The starting design is a nanobody set against a bacterial 4-oxalocrotonate tautomerase-like domain-containing protein.

Target sequence: MPITVHATEGVLSGDAEQQVFAELTHAFLNRHQLVGNAFLTPNVIGEINVIPKGKSFAGGKPNDIVVIELKVPSFALATPEQKQGFVADATEIVSRATGGRHPKERIFVNMVHAIDGLWGIAGTTYTNTDLLDAVGRAG

Starting nanobody: QVQLVESGGGLVQPGGRLRLSCAASGFTFLAAEFQWYRQSPGTERELVAAIEMLGSGTDYGDSVKGRFTISRDNAKTTVYLEMNSLKPEDTATYYCSATYRGTTYWGRGTQVTVSS

Predicted complex (target, then binder):
Amino acid sequence: MPITVHATEGVLSGDAEQQVFAELTHAFLNRHQLVGNAFLTPNVIGEINVIPKGKSFAGGKPNDIVVIELKVPSFALATPEQKQGFVADATEIVSRATGGRHPKERIFVNMVHAIDGLWGIAGTTYTNTDLLDAVGRAG
Amino acid sequence: QVQLVESGGGLVQPGGRLRLSCAASGFTFLAAEFQWYRQSPGTERELVAAIEMLGSGTDYGDSVKGRFTISRDNAKTTVYLEMNSLKPEDTATYYCSATYRGTTYWGRGTQVTVSS
């Protein structure tokens, strides 16, 4: 379950990046009441993409941005409450990591649901049922 | 051994409320969908409410929308039906069912009686 953070160079320090992904992982698990799950925790993966200065835009003009993108199974963040809760959590996590210097108006959160049965881990495809069986066993 | 055990039924006055519980065991709770059905003597079972895996979505029968709420507590492996504004027409045996990997399992049911 990849969490990708695109951030303009200078918005997040190197120290802050690790803390952001630790907190995003916790927020994702917490919104599903799955904090500490031994299967799901290592399968919430993350990457940072640093956008060079002058190569990020808002309204067609150069500007600093942060985009948090998730690709998750369709059971994850499926309810309006979970969607709103995670968006709020992620926005606060990033805002805090910048010391409030980056405005929340330029923190974006996007989510895509994967088609059932197209989630591959370690060379094996997982249906939603297969994933939740693995989560339940790891409990 | 799959078990679904309903509880919380009883006698209640019109306009009253009840909360039904369905304790589930013998399968991965997170990976199951759950339903509440009801049946009065001489009628077919009627879907009351449904909840998707992990609680990702809900659906309701037209006669209960706005009055009943289905929920699940994944940590307690229990499904609930919160019934408000009860009417005599809601009198029935209420059944919990679980659909897991294409198979539907049924509880024994719990009686709800709404009497004037």

Residues are numbered sequentially along each chain, not by an antibody scheme. Every structure and binding outcome here is computed, and none has been measured.

The nanobody sits mainly on a helical stretch near the target's C-terminus. Its Thr28 (CDR1) and Tyr100 (CDR3) hydrogen-bond to the target's Asp133, while its Arg101 lies against Thr129 and forms salt bridges with Asp130 and Asp133. The binder's Leu30, Ala31, Met53 and Leu54 gather around the target's Leu132, with Leu30 also reaching Val135. In CDR2, Leu54 and Ser56 rest against Phe75 in a target loop. Each mutant is compared with the parent sequence, meaning the best design so far.

The binder with Y100N is predicted to underperform the parent sequence by a wide margin. Tyr100 both leans on the target's Asp133 and hydrogen-bonds to it, and without it the complex cannot be placed reliably. Asparagine is probably too short to do either job.

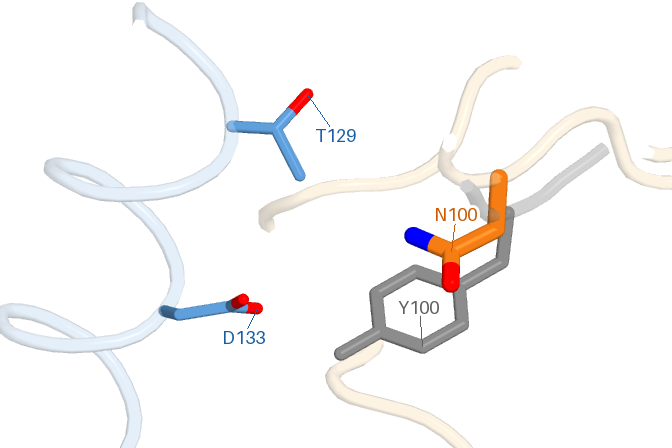
Y100N near the target's Thr129 and Asp133, with the old side chain gray, the new one orange and target residues blue. Throughout, dashed lines are the polar contacts of just the one model drawn; some don't hold up in repeat predictions, and the text doesn't count them.

Predicted affinity following S56R+R101Q falls sharply, and no dependable arrangement emerges. Glutamine cannot keep Arg101's salt bridges, and arginine puts a long, charged chain beside the target's Phe75. Either change could be responsible.

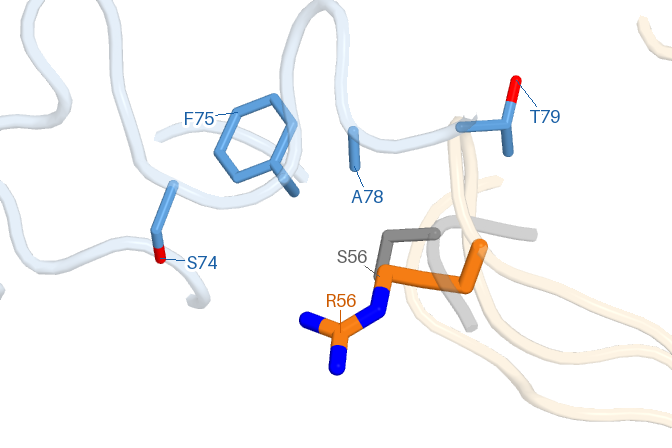
S56R beside the target's Phe75, Ala78 and Thr79.

In simulations, the A31N+R101T mutant binds far less favorably than the parent sequence. Its position on the target becomes uncertain. Asparagine brings a polar group to the target's hydrophobic Leu132, while threonine lacks arginine's charge and reach toward the aspartates. The two effects cannot be separated.

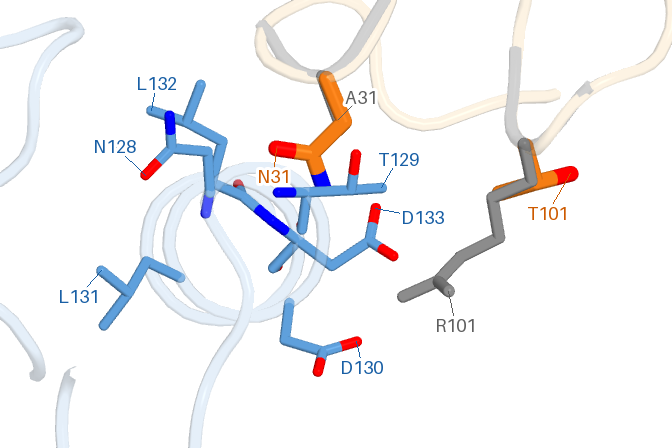
A31N+R101T laid onto the earlier pose, near the target's Thr129, Asp130, Leu132 and Asp133.

The binder with M53W+L54R is expected to fall well short of the parent sequence, and it finds no convincing fit. Both original side chains cover the target's Leu132, and Leu54 also meets Phe75. Tryptophan's bulk, arginine's charge or both may disrupt this greasy patch.

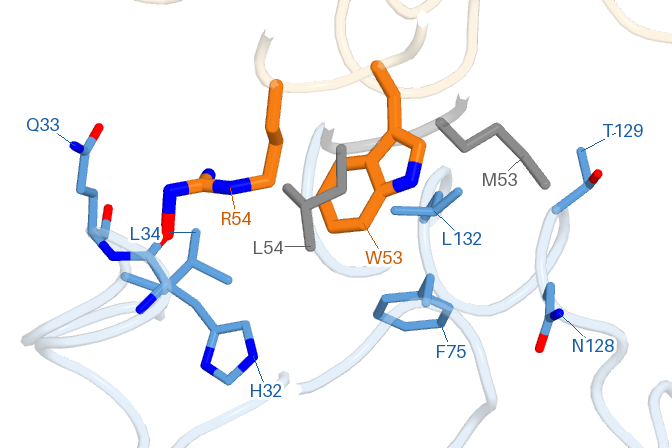
M53W+L54R among the target's Phe75, Asn128, Thr129 and Leu132.

Modelled affinity is roughly maintained following G55D+S56N. Asp55 only grazes the target's Thr79, as glycine does. Asn56 keeps the contact with Phe75, hydrogen-bonds to its backbone and reaches Ala78. These additions bring no net gain, so the parent sequence stays.

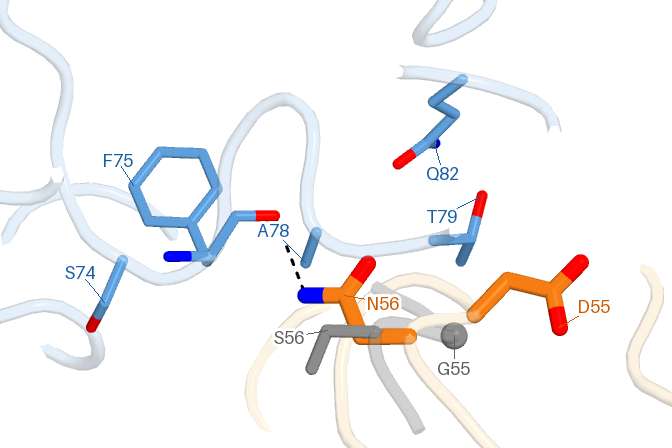
G55D+S56N near the target's Phe75, Ala78 and Thr79.

In the computed complex, the R101Y+G102D mutant binds more favorably than the parent sequence. Tyr101 gives up the salt bridges but still lies against the target's Thr129 and hydrogen-bonds to Asp130. Position 102 has no lasting target contact before or after. Elsewhere, the binder's Thr28 gains contact with Gly136, Ala31 with Asp133 and Met53 with Asn128, suggesting a closer fit along the helix. Both changes are carried forward.

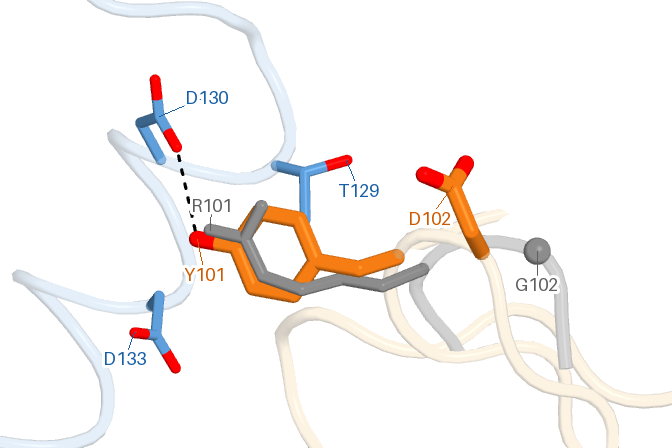
R101Y+G102D with the target's Thr129, Asp130 and Asp133.

The binder with G55L is predicted to be weaker than this new parent sequence. Leucine merely brushes the target's Thr79 and Gln82, and neighboring Ser56 loses its contact with Phate75's ring or backbone alike. Since aspartate is tolerated here alongside S56N, the trouble may be leucine's hydrophobic bulk rather than the loss of glycine itself.

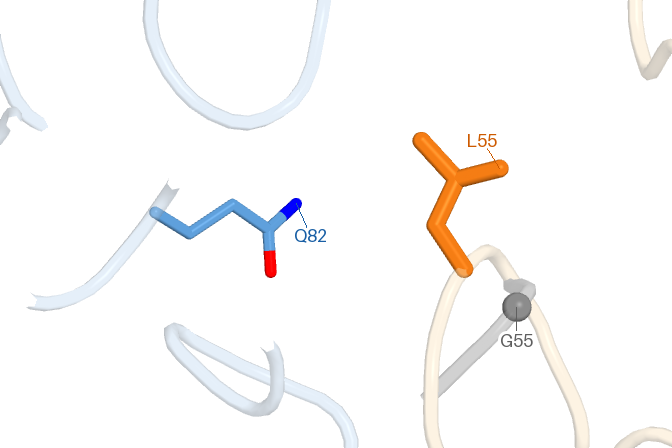
G55L near the target's Gln82.

Computed affinity following M53Q stays about level. Methionine touches the target's Asn128, Thr129 and Leu132, whereas glutamine keeps Leu132 and hydrogen-bonds to Thr129. The binder's Tyr100 also stops nestling against Asp133. It looks like an even trade between similarly sized side chains, and Met53 is kept.

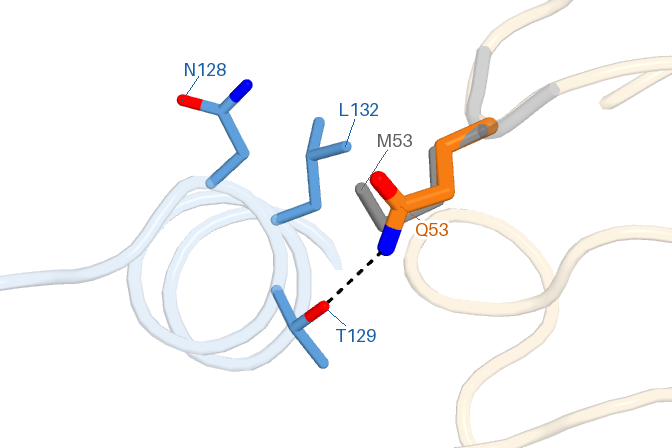
M53Q with the target's Asn128, Thr129 and Leu132.

In simulations, the S56F mutant binds much less favorably than the parent sequence. Phenylalanine extends the contact from the target's Phe75 to Ala78 and Thr79, but the binder's Met53 loses Asn128. A large ring may push CDR2 out of position, so touching more of the target need not help.

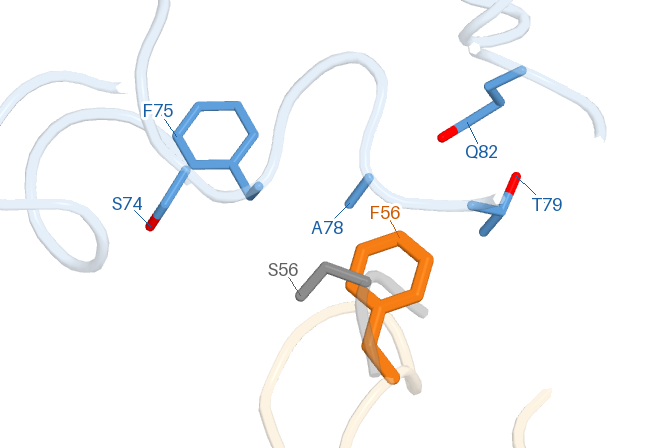
S56F against the target's Phe75, Ala78 and Thr79.

The binder with S56G+Y101D is predicted to trail the parent sequence badly, with no clear placement on the target. Glycine removes the side chain next to the target's Phe75, and aspartate brings negative charge toward Asp130 and Asp133. Repulsion is plausible, though neither change is tested alone.

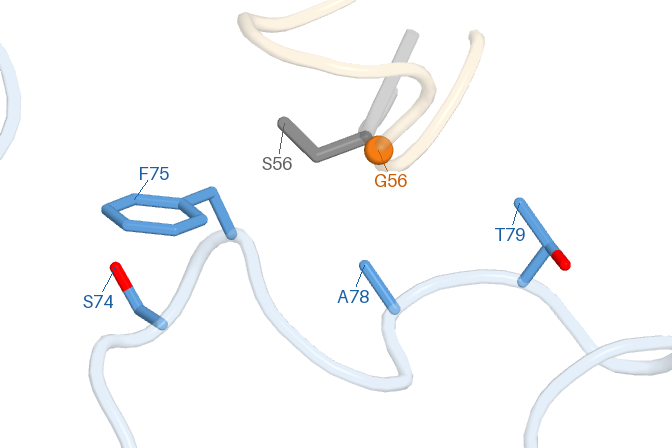
S56G near the target's Phe75, Ala78 and Thr79.

Expected affinity drops steeply following A31Y, and the model no longer settles on a binding mode. Alanine sits against the target's Leu132 and Asp133, where there is probably no room for a tyrosine ring.

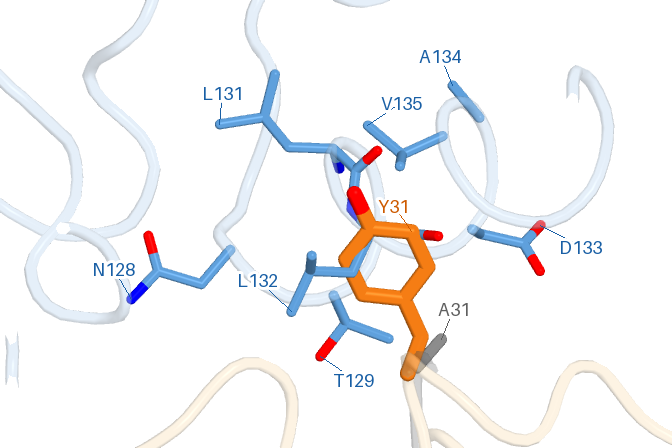
A31Y laid onto the earlier pose, near the target's Leu132, Asp133 and Val135.

In the modelled complex, the F34V mutant binds more favorably than the parent sequence. Neither phenylalanine nor valine at this CDR1 position makes steady contact with the target, so the contacts do not explain the gain. A smaller side chain might let the binding loops settle differently. F34V joins the parent sequence.

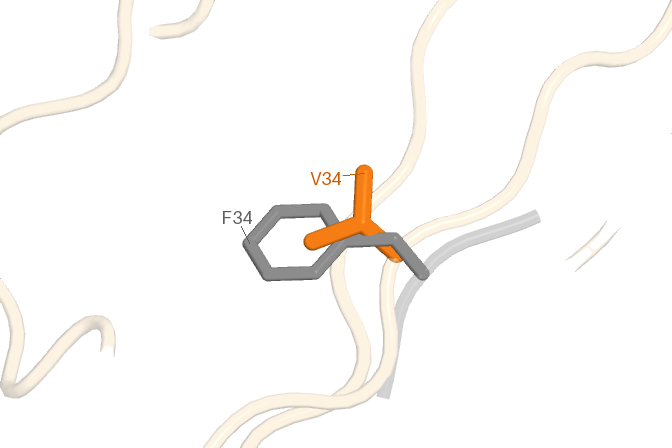
F34V, with no target residue close enough to be drawn.

The binder with S56F+Y101R is predicted to do far worse than the updated parent sequence, and its docking is unresolved. It swaps out the tyrosine that hydrogen-bonds to the target's Asp130 and again crowds Phe75 with a ring. S56F is already costly alone, so this pair says little about arginine.

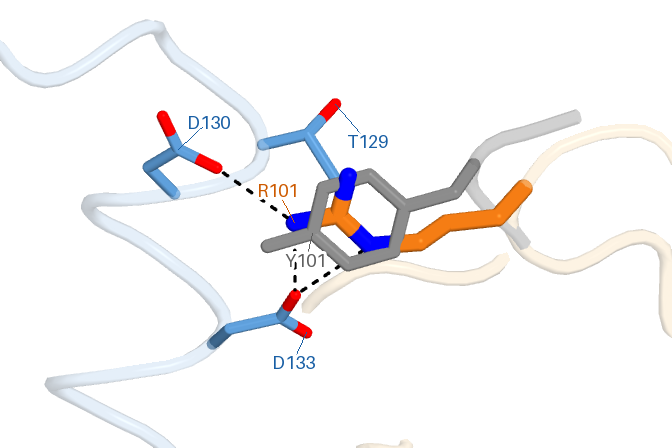
Y101R near the target's Thr129, Asp130 and Asp133.

Predicted affinity decreases following Y101R alone. Arginine keeps the contact with the target's Thr129 and restores the salt bridges to Asp130 and Asp133, yet the binder's Thr28 and Leu30 lose Gly136, and Ala31 loses Asp133. With Asp102 unchanged, this isolates a preference for tyrosine, which apparently lets CDR1 sit closer to the helix.

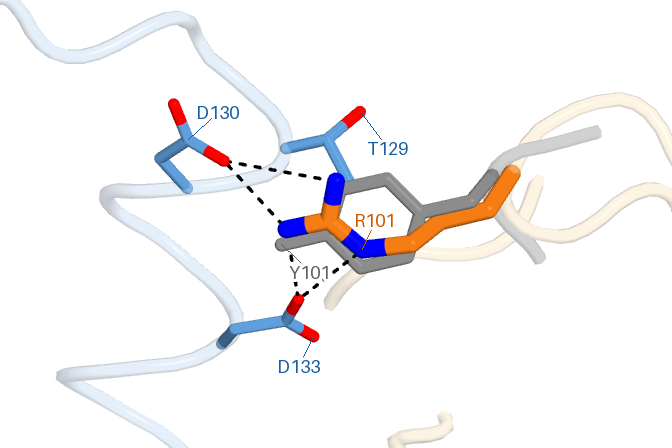
Y101R with the target's Thr129, Asp130 and Asp133.

In simulations, the T28I mutant binds far less favorably than the parent sequence and has no trustworthy orientation. Threonine touches the target's Asp133 and Gly136 and hydrogen-bonds to the aspartate. Isoleucine is also branched, but it is larger and has no hydroxyl to offer that acid.

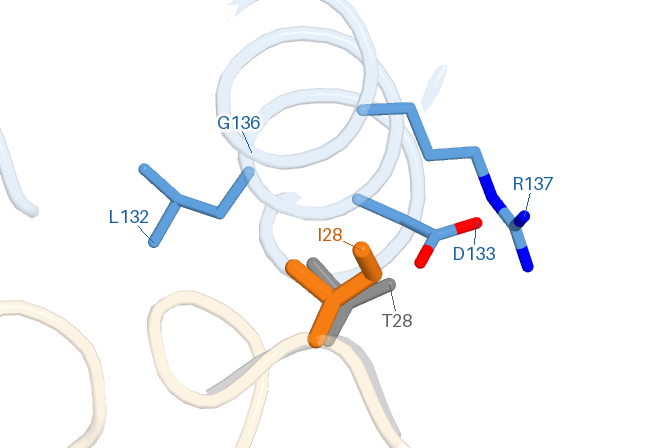
T28I laid onto the earlier pose, near the target's Asp133, Gly136 and Arg137.

The binder with T28N+L54M is expected to underperform the parent sequence greatly. Asn28 hydrogen-bonds to the target's Asp133, including its backbone, and still touches Gly136. Met54 keeps Phe75 and Leu132 and adds His32. However, the binder's Leu30 loses Gly136 and Ser56 loses Phe75. Either change may displace its neighbors, so preserving local contacts appears not to be enough.

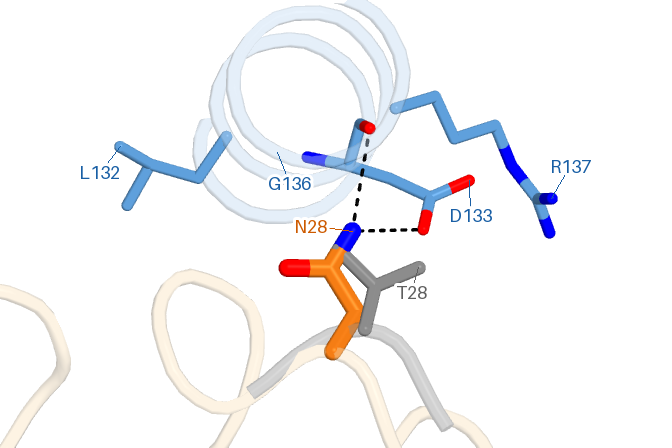
T28N beside the target's Asp133, Gly136 and Arg137.

Computed affinity following L30G+S56K is much reduced, and the complex has no well-defined geometry. Glycine removes the leucine covering the target's Val135 and Gly136, while lysine places length and charge beside Phe75. The loss cannot be assigned to either alone.

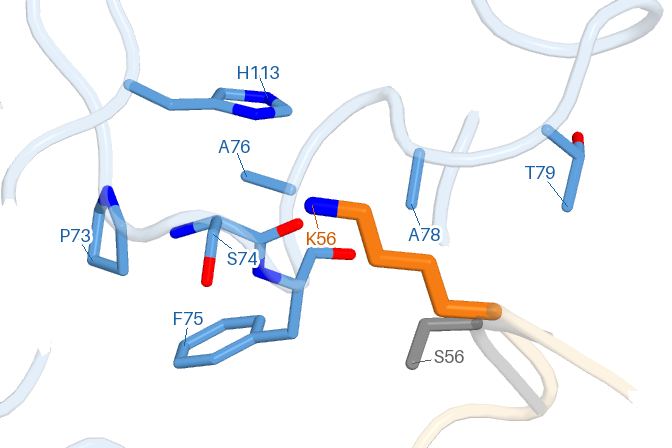
S56K laid onto the earlier pose, near the target's Phe75, Ala78 and Thr79.

The best design overall carries F34V+R101Y+G102D. It is predicted to bind far better than the starting nanobody, though its modelled interface is only moderately certain.

Final nanobody: QVQLVESGGGLVQPGGRLRLSCAASGFTFLAAEVQWYRQSPGTERELVAAIEMLGSGTDYGDSVKGRFTISRDNAKTTVYLEMNSLKPEDTATYYCSATYYDTTYWGRGTQVTVSS

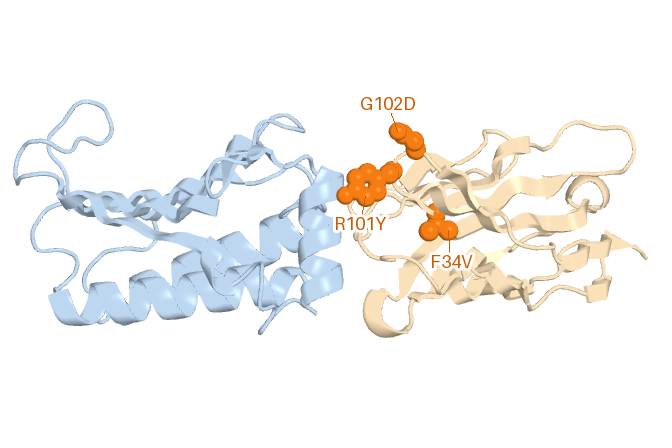
The final complex, with the target pale blue, the binder pale orange and the side chains that differ from the start as orange spheres.

The predictions favor a binder that lies close along the target's helical stretch from Asn128 to Arg137. The binder's Thr28 and Tyr100 carry the hydrogen bonds to the target's Asp133, with Tyr100 also bonding to Arg137 in the final design. Position 28 suits a small hydroxyl-bearing side chain, and position 100 a long aromatic one that can hydrogen-bond. At 101, tyrosine against the target's Thr129 and Asp130 is preferred to arginine, despite the salt bridges on offer.

Around the target's Leu132, Val135 and Phe75, the models favor a small Ala31 and keeping the hydrophobic Leu30 and Leu54, although those leucines are only changed in pairs with other residues. Position 53 accepts methionine or glutamine, and 56 suits a compact polar residue such as serine or, alongside Asp55, asparagine. Away from the contacts, valine is favored over phenylalanine at the binder's position 34, while Asp102 has no demonstrated benefit of its own. The predictions argue against rings at 31 or 56, leucine at 55, isoleucine at 28 and asparagine at 100. More tentatively, they discourage positive charge beside the target's Phe75 and an acid at 101 facing its aspartates.